User: The target is urease accessory protein UreF from Alkalilimnicola ehrlichii.

Target sequence: MSTETNPGLAQRRLWQLISPTLPIGAYSYSAGLEYAVEAGWLRNADAVADWLQGQLHHALAPVDIPALARLHAAWQSDDAVAVHYWSQWLRACRETKELREEDRHVGQALARLLRDLDLPEAAPWVDDPIAGWPTLYALAVARWAIPLETAAEAYLWAWCENQVSAAIKLVPLGQTAGQRLLLEMAEPVGEAARQGLALEDEEMGGGLPGVALASSLHETQYSRLFRS

Starting nanobody, numbered sequentially: EVQLVESGGGVVQPGGSLRLSCAASGFAISTYGMYWYRQAAGIERELIATILSSGIKQYVDSVKGRFTISRDNSENTMYLQMNSLRAEDTGLYYCARVTIRLGWKWYWGQGTLVTVSS

Modelled complex:
Amino acid sequence: MSTETNPGLAQRRLWQLISPTLPIGAYSYSAGLEYAVEAGWLRNADAVADWLQGQLHHALAPVDIPALARLHAAWQSDDAVAVHYWSQWLRACRETKELREEDRHVGQALARLLRDLDLPEAAPWVDDPIAGWPTLYALAVARWAIPLETAAEAYLWAWCENQVSAAIKLVPLGQTAGQRLLLEMAEPVGEAARQGLALEDEEMGGGLPGVALASSLHETQYSRLFRS
Amino acid sequence: EVQLVESGGGVVQPGGSLRLSCAASGFAISTYGMYWYRQAAGIERELIATILSSGIKQYVDSVKGRFTISRDNSENTMYLQMNSLRAEDTGLYYCARVTIRLGWKWYWGQGTLVTVSS
């Protein structure tokens, strides 16, 4: 598959990539919301909206989006070392073993799908322990010539849509309330994507304990000391 | 034609230092991430250090603080400075590069032998 210069085709491939019918397990994004509902934090649509905006600003924009940008650049430049580095960084930022395993399972599922859709670069990731959703999503984005800004917004939108779908069942919410919620999240999604894409390396990883886990590794500090 | 040639190996006493070189030809070393591997007798090759095209460096725990990976883009050469060498560092050292778009094709040097013995 060569580099595409057809913006419409890239857009339709993005729609496929973020579709709820993609066979990779949409439920992978619901664990945090399930915990929040069980904790009694999410009793109505307003509480869900507040929670979604908090997650967008403090969990996704400082971690997933800037990592997506770096992974995208690494795939574009054929830099296997960079792809492994940012994949490991992301995994270290996942706060719990359960979150790391969830991300790995979904990433490996996407790797199998992309391999079967004639992206052979995905093949080694099918069983790789550091595979994650953003890594393989970035591969598809790079190879299908999807603009990075558009892909970052779509990443967050797909996450929000999954969360709202879960909230409809678990809170519960009515279907119209769910749609109002998605309408309300559209501007926050765009803002979060832009903020995340603007981060420098030193600003990434705003969410403790994920940030604390990555920051406590001696190699991170040594890497800064050996910057050339 | 992509080629990688390691040099700088030798015999050294524990606590000593060596600097390995990996001279690259057929590509610009600045455009790819590069790897150092080592292979002790009877064991599979193990990754020990990486340097991304951006200059970011990674090390396995067993060499962290003792080894430093670097490169000189004008000489198209990657280096591994090895300090505080231990007997377990003995082995054949390889530099490597991979090309993702060619189906994860790996390019290896022939290796340079490092022996740490008293």

Model: The structures and binding effects here all come from computation rather than measurement.

User: Which is predicted to bind more tightly, the starting nanobody or its M34Y+T99Y+I100H variant?

Model: Neither; they look equally poor. The substitutions put aromatic rings into the binder's CDR1 and CDR3 loops, but neither design can be placed reliably on UreF. The start remains the best design so far.

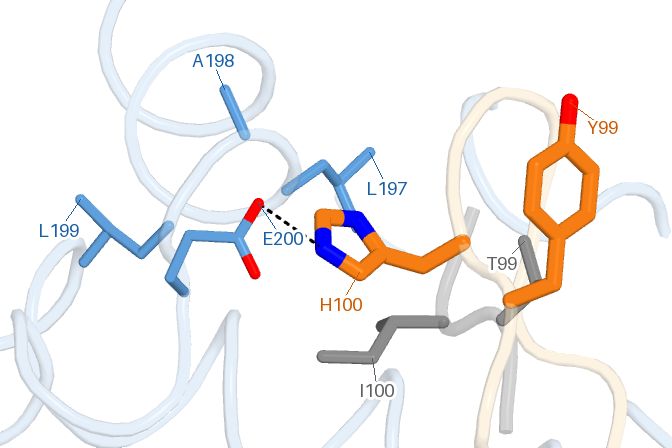
I100H and T99Y near target Leu197 to Glu200, with the old binder laid onto the new pose, old side chains gray, new ones orange and target residues blue. Only one of the repeated predictions is pictured each time, with dashes for its possible hydrogen bonds; a bond that most other predictions lack is treated as absent in the text.

User: What is the expected effect of Q58K+I100R on binding?

Model: No real effect is expected. Adding positive charge to CDR2 and CDR3 leaves the binder's placement uncertain, so neither substitution is kept.

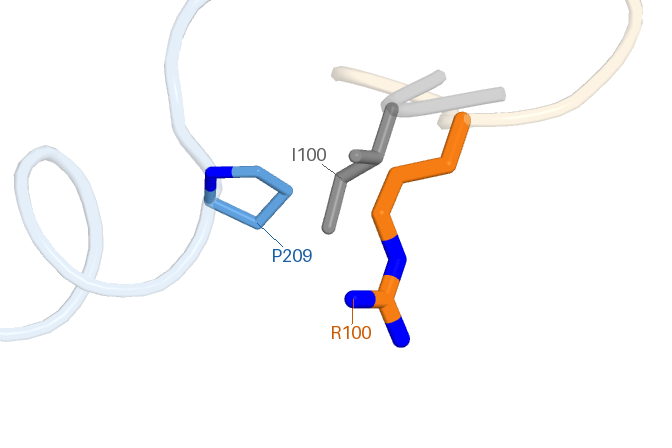
I100R near target Pro209, with the old binder overlaid on the new pose.

User: If we make M34L+S54T, do we lose affinity?

Model: No, predicted affinity stays just as poor. Leucine keeps position 34 in CDR1 hydrophobic, and threonine adds a methyl group in CDR2. These mild changes yield no dependable complex.

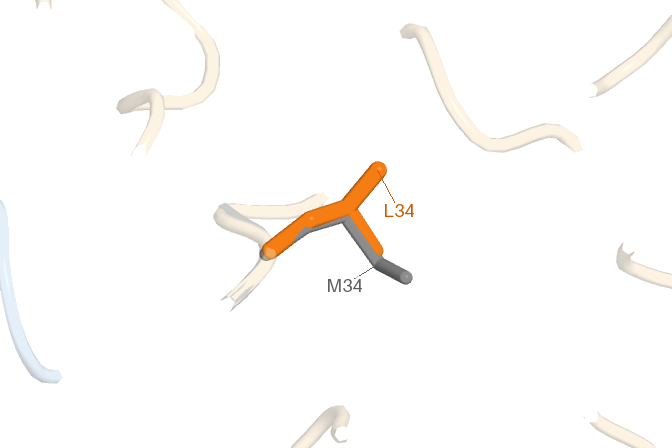
M34L, with the old binder overlaid on the new pose and no target residue close enough to draw.

User: Would the binder bind better or worse after S54G+I56F+R101A?

Model: Neither, it is predicted to be similar. CDR2 gains flexibility and a ring while CDR3 loses a positive charge, yet the binder still has no clear site.

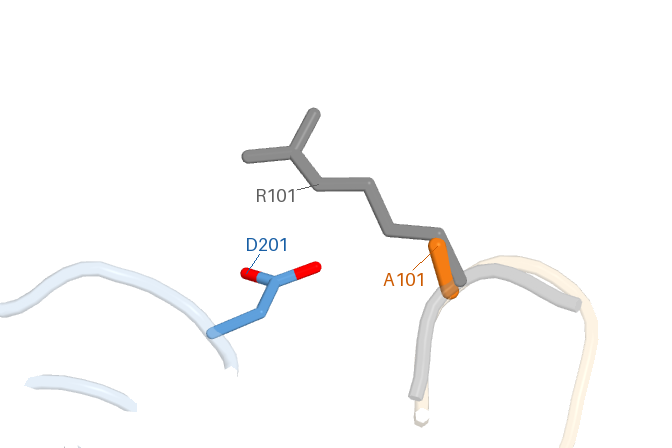
R101A near target Asp201, with the old binder superimposed on the new pose.

User: Is the R101N variant predicted to bind more strongly?

Model: No, it appears comparable. Replacing this CDR3 arginine with a shorter, neutral amide gives no trustworthy contacts to interpret.

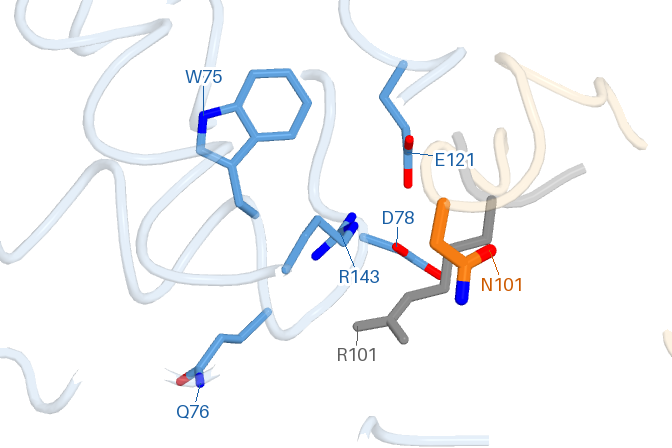
R101N with target Trp75, Gln76, Asp78, Glu121 and Arg143.

User: Say we put S53T+I56L+W104Y into the binder. Gain, loss, or no real change?

Model: No real change is predicted. The CDR2 substitutions are conservative, and tyrosine gives CDR3 a smaller aromatic side chain. The pose stays unresolved, and the start is still the best design so far.

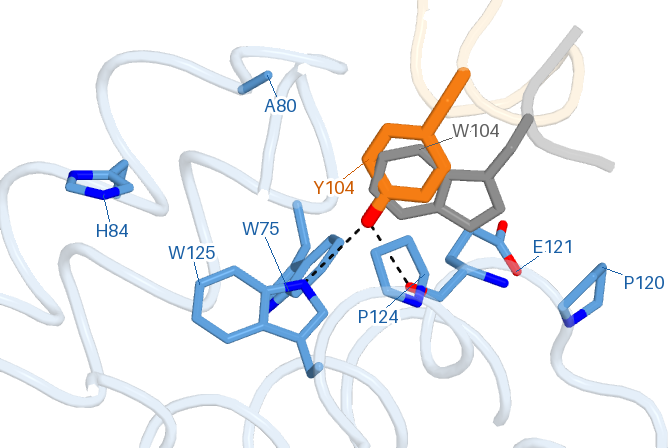
W104Y with target Trp75, Ala80, Glu121, Pro124 and Trp125.

User: Compare I100L with the best design so far: which binds more tightly?

Model: They are computed to be equally weak. Leucine merely moves the branch point of a hydrophobic CDR3 side chain, and no convincing interface appears.

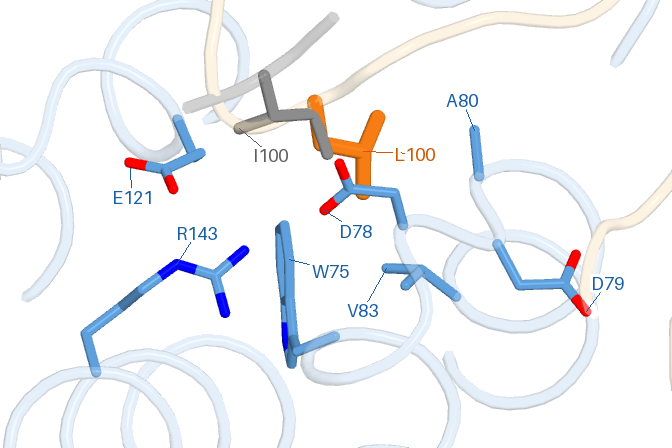
I100L with target Trp75, Asp78, Ala80 and Glu121.

User: Briefly, what should S53T+T99S+R101S do to binding?

Model: It is expected to make no difference. Exchanging small hydroxyl side chains in CDR2 and CDR3 and removing the binder's Arg101 leaves its position on UreF in doubt.

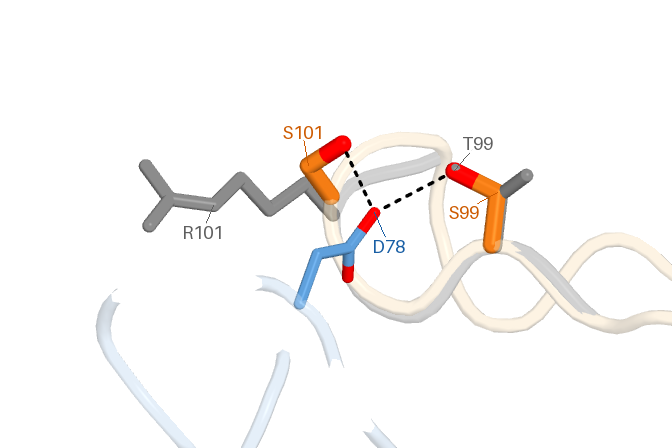
R101S and T99S near target Asp78, with the old binder overlaid on the new pose.

User: Does Q58K alone cost us affinity?

Model: No, modelled affinity is equally poor with lysine at this CDR2 position. Neither design docks convincingly, though, so the tie says little about what a working interface would tolerate.

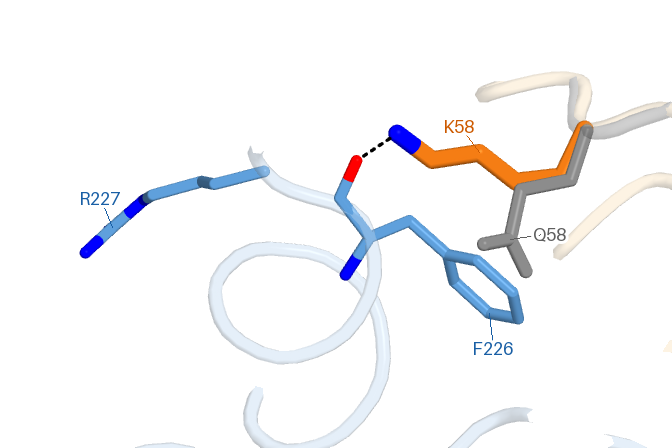
Q58K near target Phe226 and Arg227, with the old binder laid onto the new pose.

User: Would binding be better or worse after K57L+I100Y+W104Q?

Model: Neither, according to the prediction. CDR2 loses a charge, and CDR3 gains a ring at one position while losing its tryptophan at another. No reliable pose emerges.

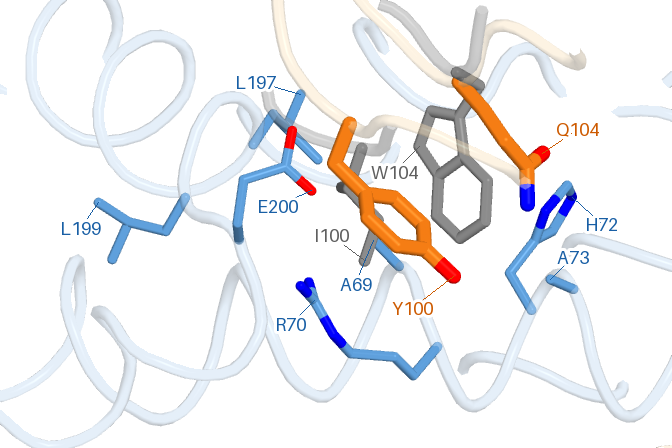
I100Y and W104Q near target Arg70, His72 and Leu197, with the old binder overlaid on the new pose.

User: Is I56Y+Q58F+W104V predicted to strengthen binding?

Model: No, it looks as poor as the start. Making CDR2 more aromatic and CDR3 less so does not settle the binder on any site.

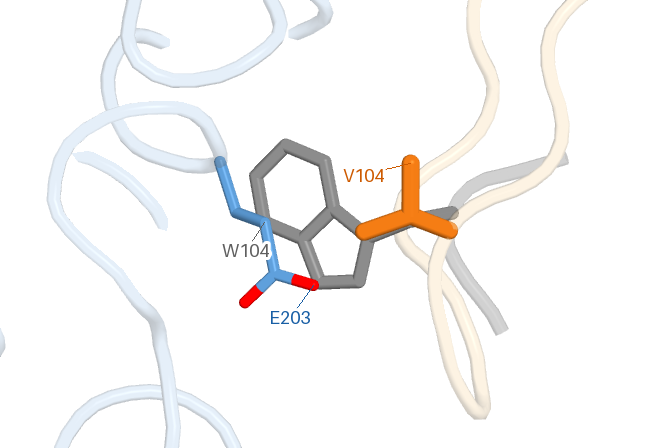
W104V near target Glu203, with the old binder superimposed on the new pose.

User: Suppose we make G33S+S54G+W104Y. Gain, loss, or no real change?

Model: No real change in predicted binding. CDR1 loses a glycine, CDR2 gains one and a CDR3 aromatic shrinks, but the placement remains uncertain. The start stays the best design so far.

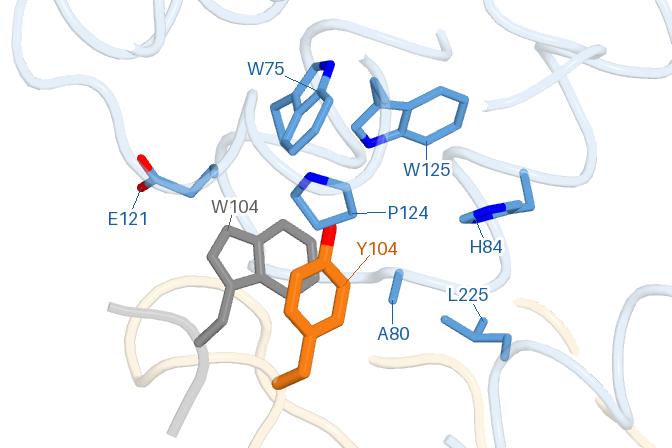
W104Y with target Trp75, Ala80, Pro124, Trp125 and Leu225.

User: Which binds more tightly, L52V+K57H or the best design so far?

Model: The L52V+K57H variant, by a large predicted margin. The binder now adopts a well-defined pose, with its Val52 in CDR2 resting against target Val81, Ala82 and Tyr85. Its His57 makes no consistent contact.

A plausible reading is that leucine is too long to fit against this helical surface, while valine lets the loop sit close. The substitutions arrive together, however, so this comparison cannot credit either alone. Both are carried forward.

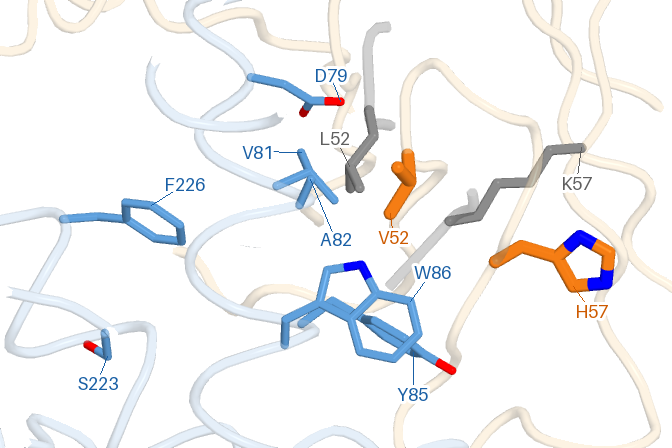
L52V and K57H with target Asp79, Val81, Ala82, Tyr85 and Trp86.

User: What effect is expected from I100R on this background?

Model: It is expected to diminish binding greatly. The binder's Ile100 in CDR3 lies against target Trp75, Asp78, Ala80 and Glu121, and its backbone hydrogen-bonds to Asp78. With arginine, the defined pose disappears.

The nearby acids might seem to invite a positive charge, but the spot probably needs a compact hydrophobic side chain against the tryptophan and alanine. Ile100 stays.

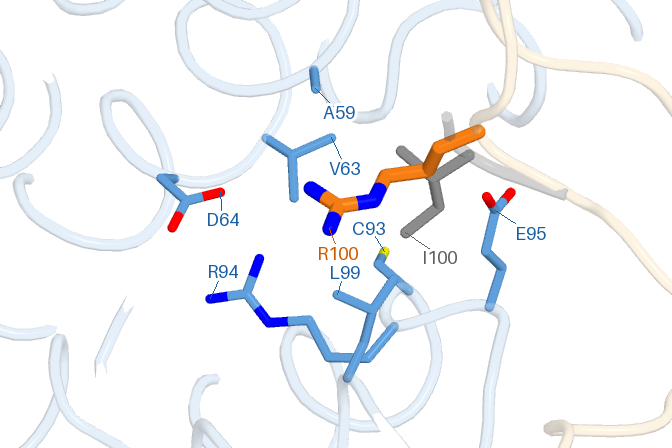
I100R near target Asp64, Arg94 and Glu95, with the old binder overlaid on the new pose.

User: If we make Q58M+Y59I, do we lose affinity?

Model: Yes, predicted affinity falls sharply. In the best design so far, the binder's Gln58 in CDR2 fits against target Tyr85 and Leu217, and its Tyr59 just grazes Leu217. The variant can no longer be placed reliably.

Methionine lacks glutamine's hydrogen-bonding amide, and isoleucine may support this stretch of the binder less well than tyrosine. Either could be responsible, and neither is kept.

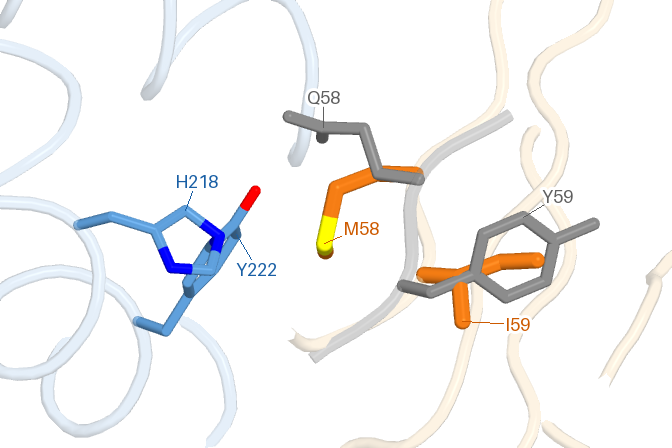
Q58M and Y59I near target His218 and Tyr222, with the old binder laid onto the new pose.

User: Would the binder do better or worse after M34L+V52S+S54T?

Model: Better, the prediction says. The binder's Leu34 only brushes target Val81, as methionine does. Its Ser52 keeps valine's contacts with target Val81 and Ala82 but gives up Tyr85. Its Thr54 lightly touches target Asp79, whereas serine there has no regular partner.

CDR3 contacts shift too: binder Arg101 and Trp104 gain packing against target Arg143 and Glu121, respectively, while binder Val98 loses its packing on target Ala80. A smaller residue at 52 may let the loops settle differently, but the individual contributions cannot be separated. This becomes the best design so far.

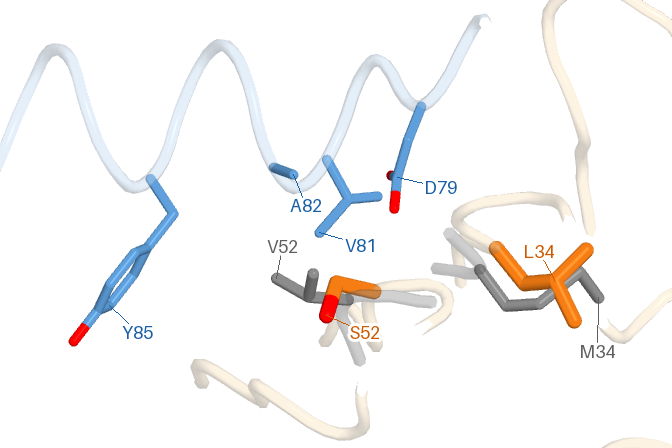
V52S and M34L with target Asp79, Val81, Ala82 and Tyr85.

User: Is the H57K variant predicted to bind more strongly?

Model: Yes, it is predicted to be stronger, and it is carried forward. Neither histidine nor the restored lysine at this CDR2 position holds a lasting contact with UreF, and binder Trp104 loses its packing against target Glu121, so the contacts do not explain the gain.

The variant does clarify position 52. It differs from the poorly performing M34L+S54T variant only by having serine there instead of leucine, which isolates that substitution as decisive on this background.

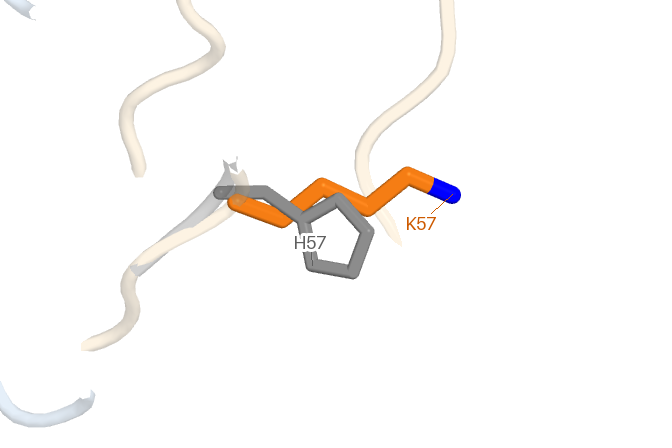
H57K, with the old binder overlaid on the new pose and no target residue near enough to draw.

User: Say we introduce T31Y+W106T. Gain, loss, or no real change?

Model: A predicted loss, so neither is kept. In CDR1, Thr31 skims target Ser77 and Asp79, while tyrosine skims only Ser77. In CDR3, Trp106 leans on target Ser228, while threonine makes just a glancing contact with target Phe226.

Elsewhere, binder Tyr37 loses its hydrogen bond to the Phe226 backbone, and binder Thr50 and Ser52 lose packing against target Leu217 and Ala82, respectively. Binder Glu46 also comes near target Glu219, a like charge. Binder Tyr35 gains a hydrogen bond to the backbone of target Val81 and packing against target Tyr222, apparently too little to compensate. Either substitution could drive this rearrangement.

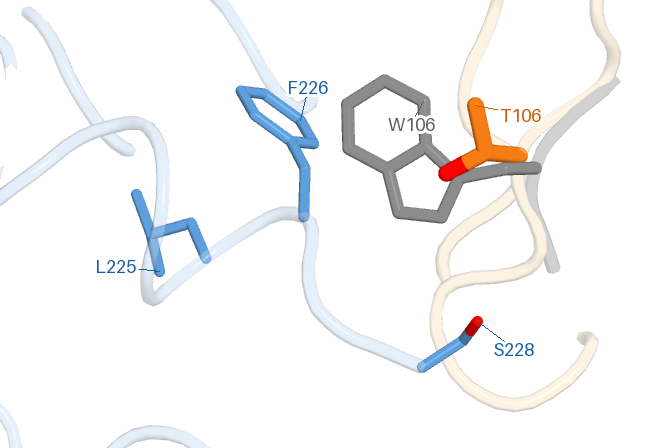
W106T with target Leu225, Phe226 and Ser228.

User: Which design is best overall?

Model: The one carrying M34L+L52S+S54T relative to the start. It is predicted to bind far better than the starting nanobody, and its interface is modelled with confidence.

Final sequence: EVQLVESGGGVVQPGGSLRLSCAASGFAISTYGLYWYRQAAGIERELIATISSTGIKQYVDSVKGRFTISRDNSENTMYLQMNSLRAEDTGLYYCARVTIRLGWKWYWGQGTLVTVSS

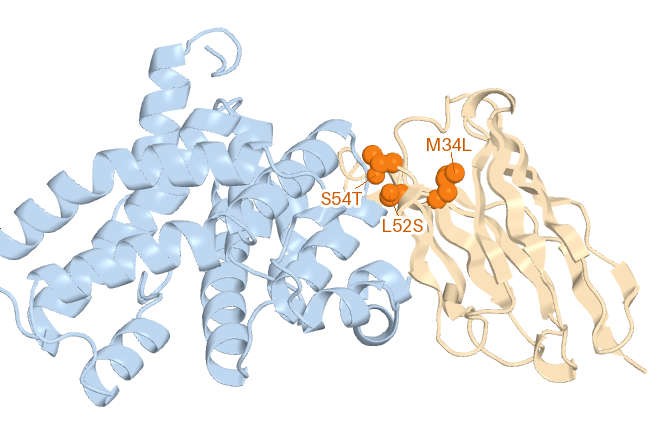
The whole final complex, with the target pale blue, the binder pale orange and the side chains changed by M34L+L52S+S54T as orange spheres.

User: What does this target want from a binder?

Model: The predictions favor a small side chain at binder position 52, against target Val81 and Ala82. Serine and valine both appear in well-defined complexes, whereas leucine never does. Nearby, binder Ser53 and the backbone of Gly33 hydrogen-bond to target Asp79, and the binder's hydrophobic Ile56 meets target Tyr85 and Trp86.

They also favor keeping the binder's polar Gln58, which hydrogen-bonds to target Gln88 and the backbones of Ala214 and Ser216. Binder Tyr59 pairs backbone to backbone with target Leu217. The framework contributes too: its Leu47 and Val60 cover target Leu217, and its Tyr37, Asp61 and Lys64 hydrogen-bond to target Phe226, Ser216 and Ser215, respectively.

In CDR3, the favored design sets hydrophobic Ile100 and Trp104 against target Trp75 and Ala80, with Trp104 also reaching target Pro124 and Trp125, and Trp106 resting on target Ser228. Many of these preferences rest on the modelled structure alone, without a substitution that isolates them.

The predictions argue against leucine at 52, arginine at 100, and the combinations Q58M+Y59I and T31Y+W106T.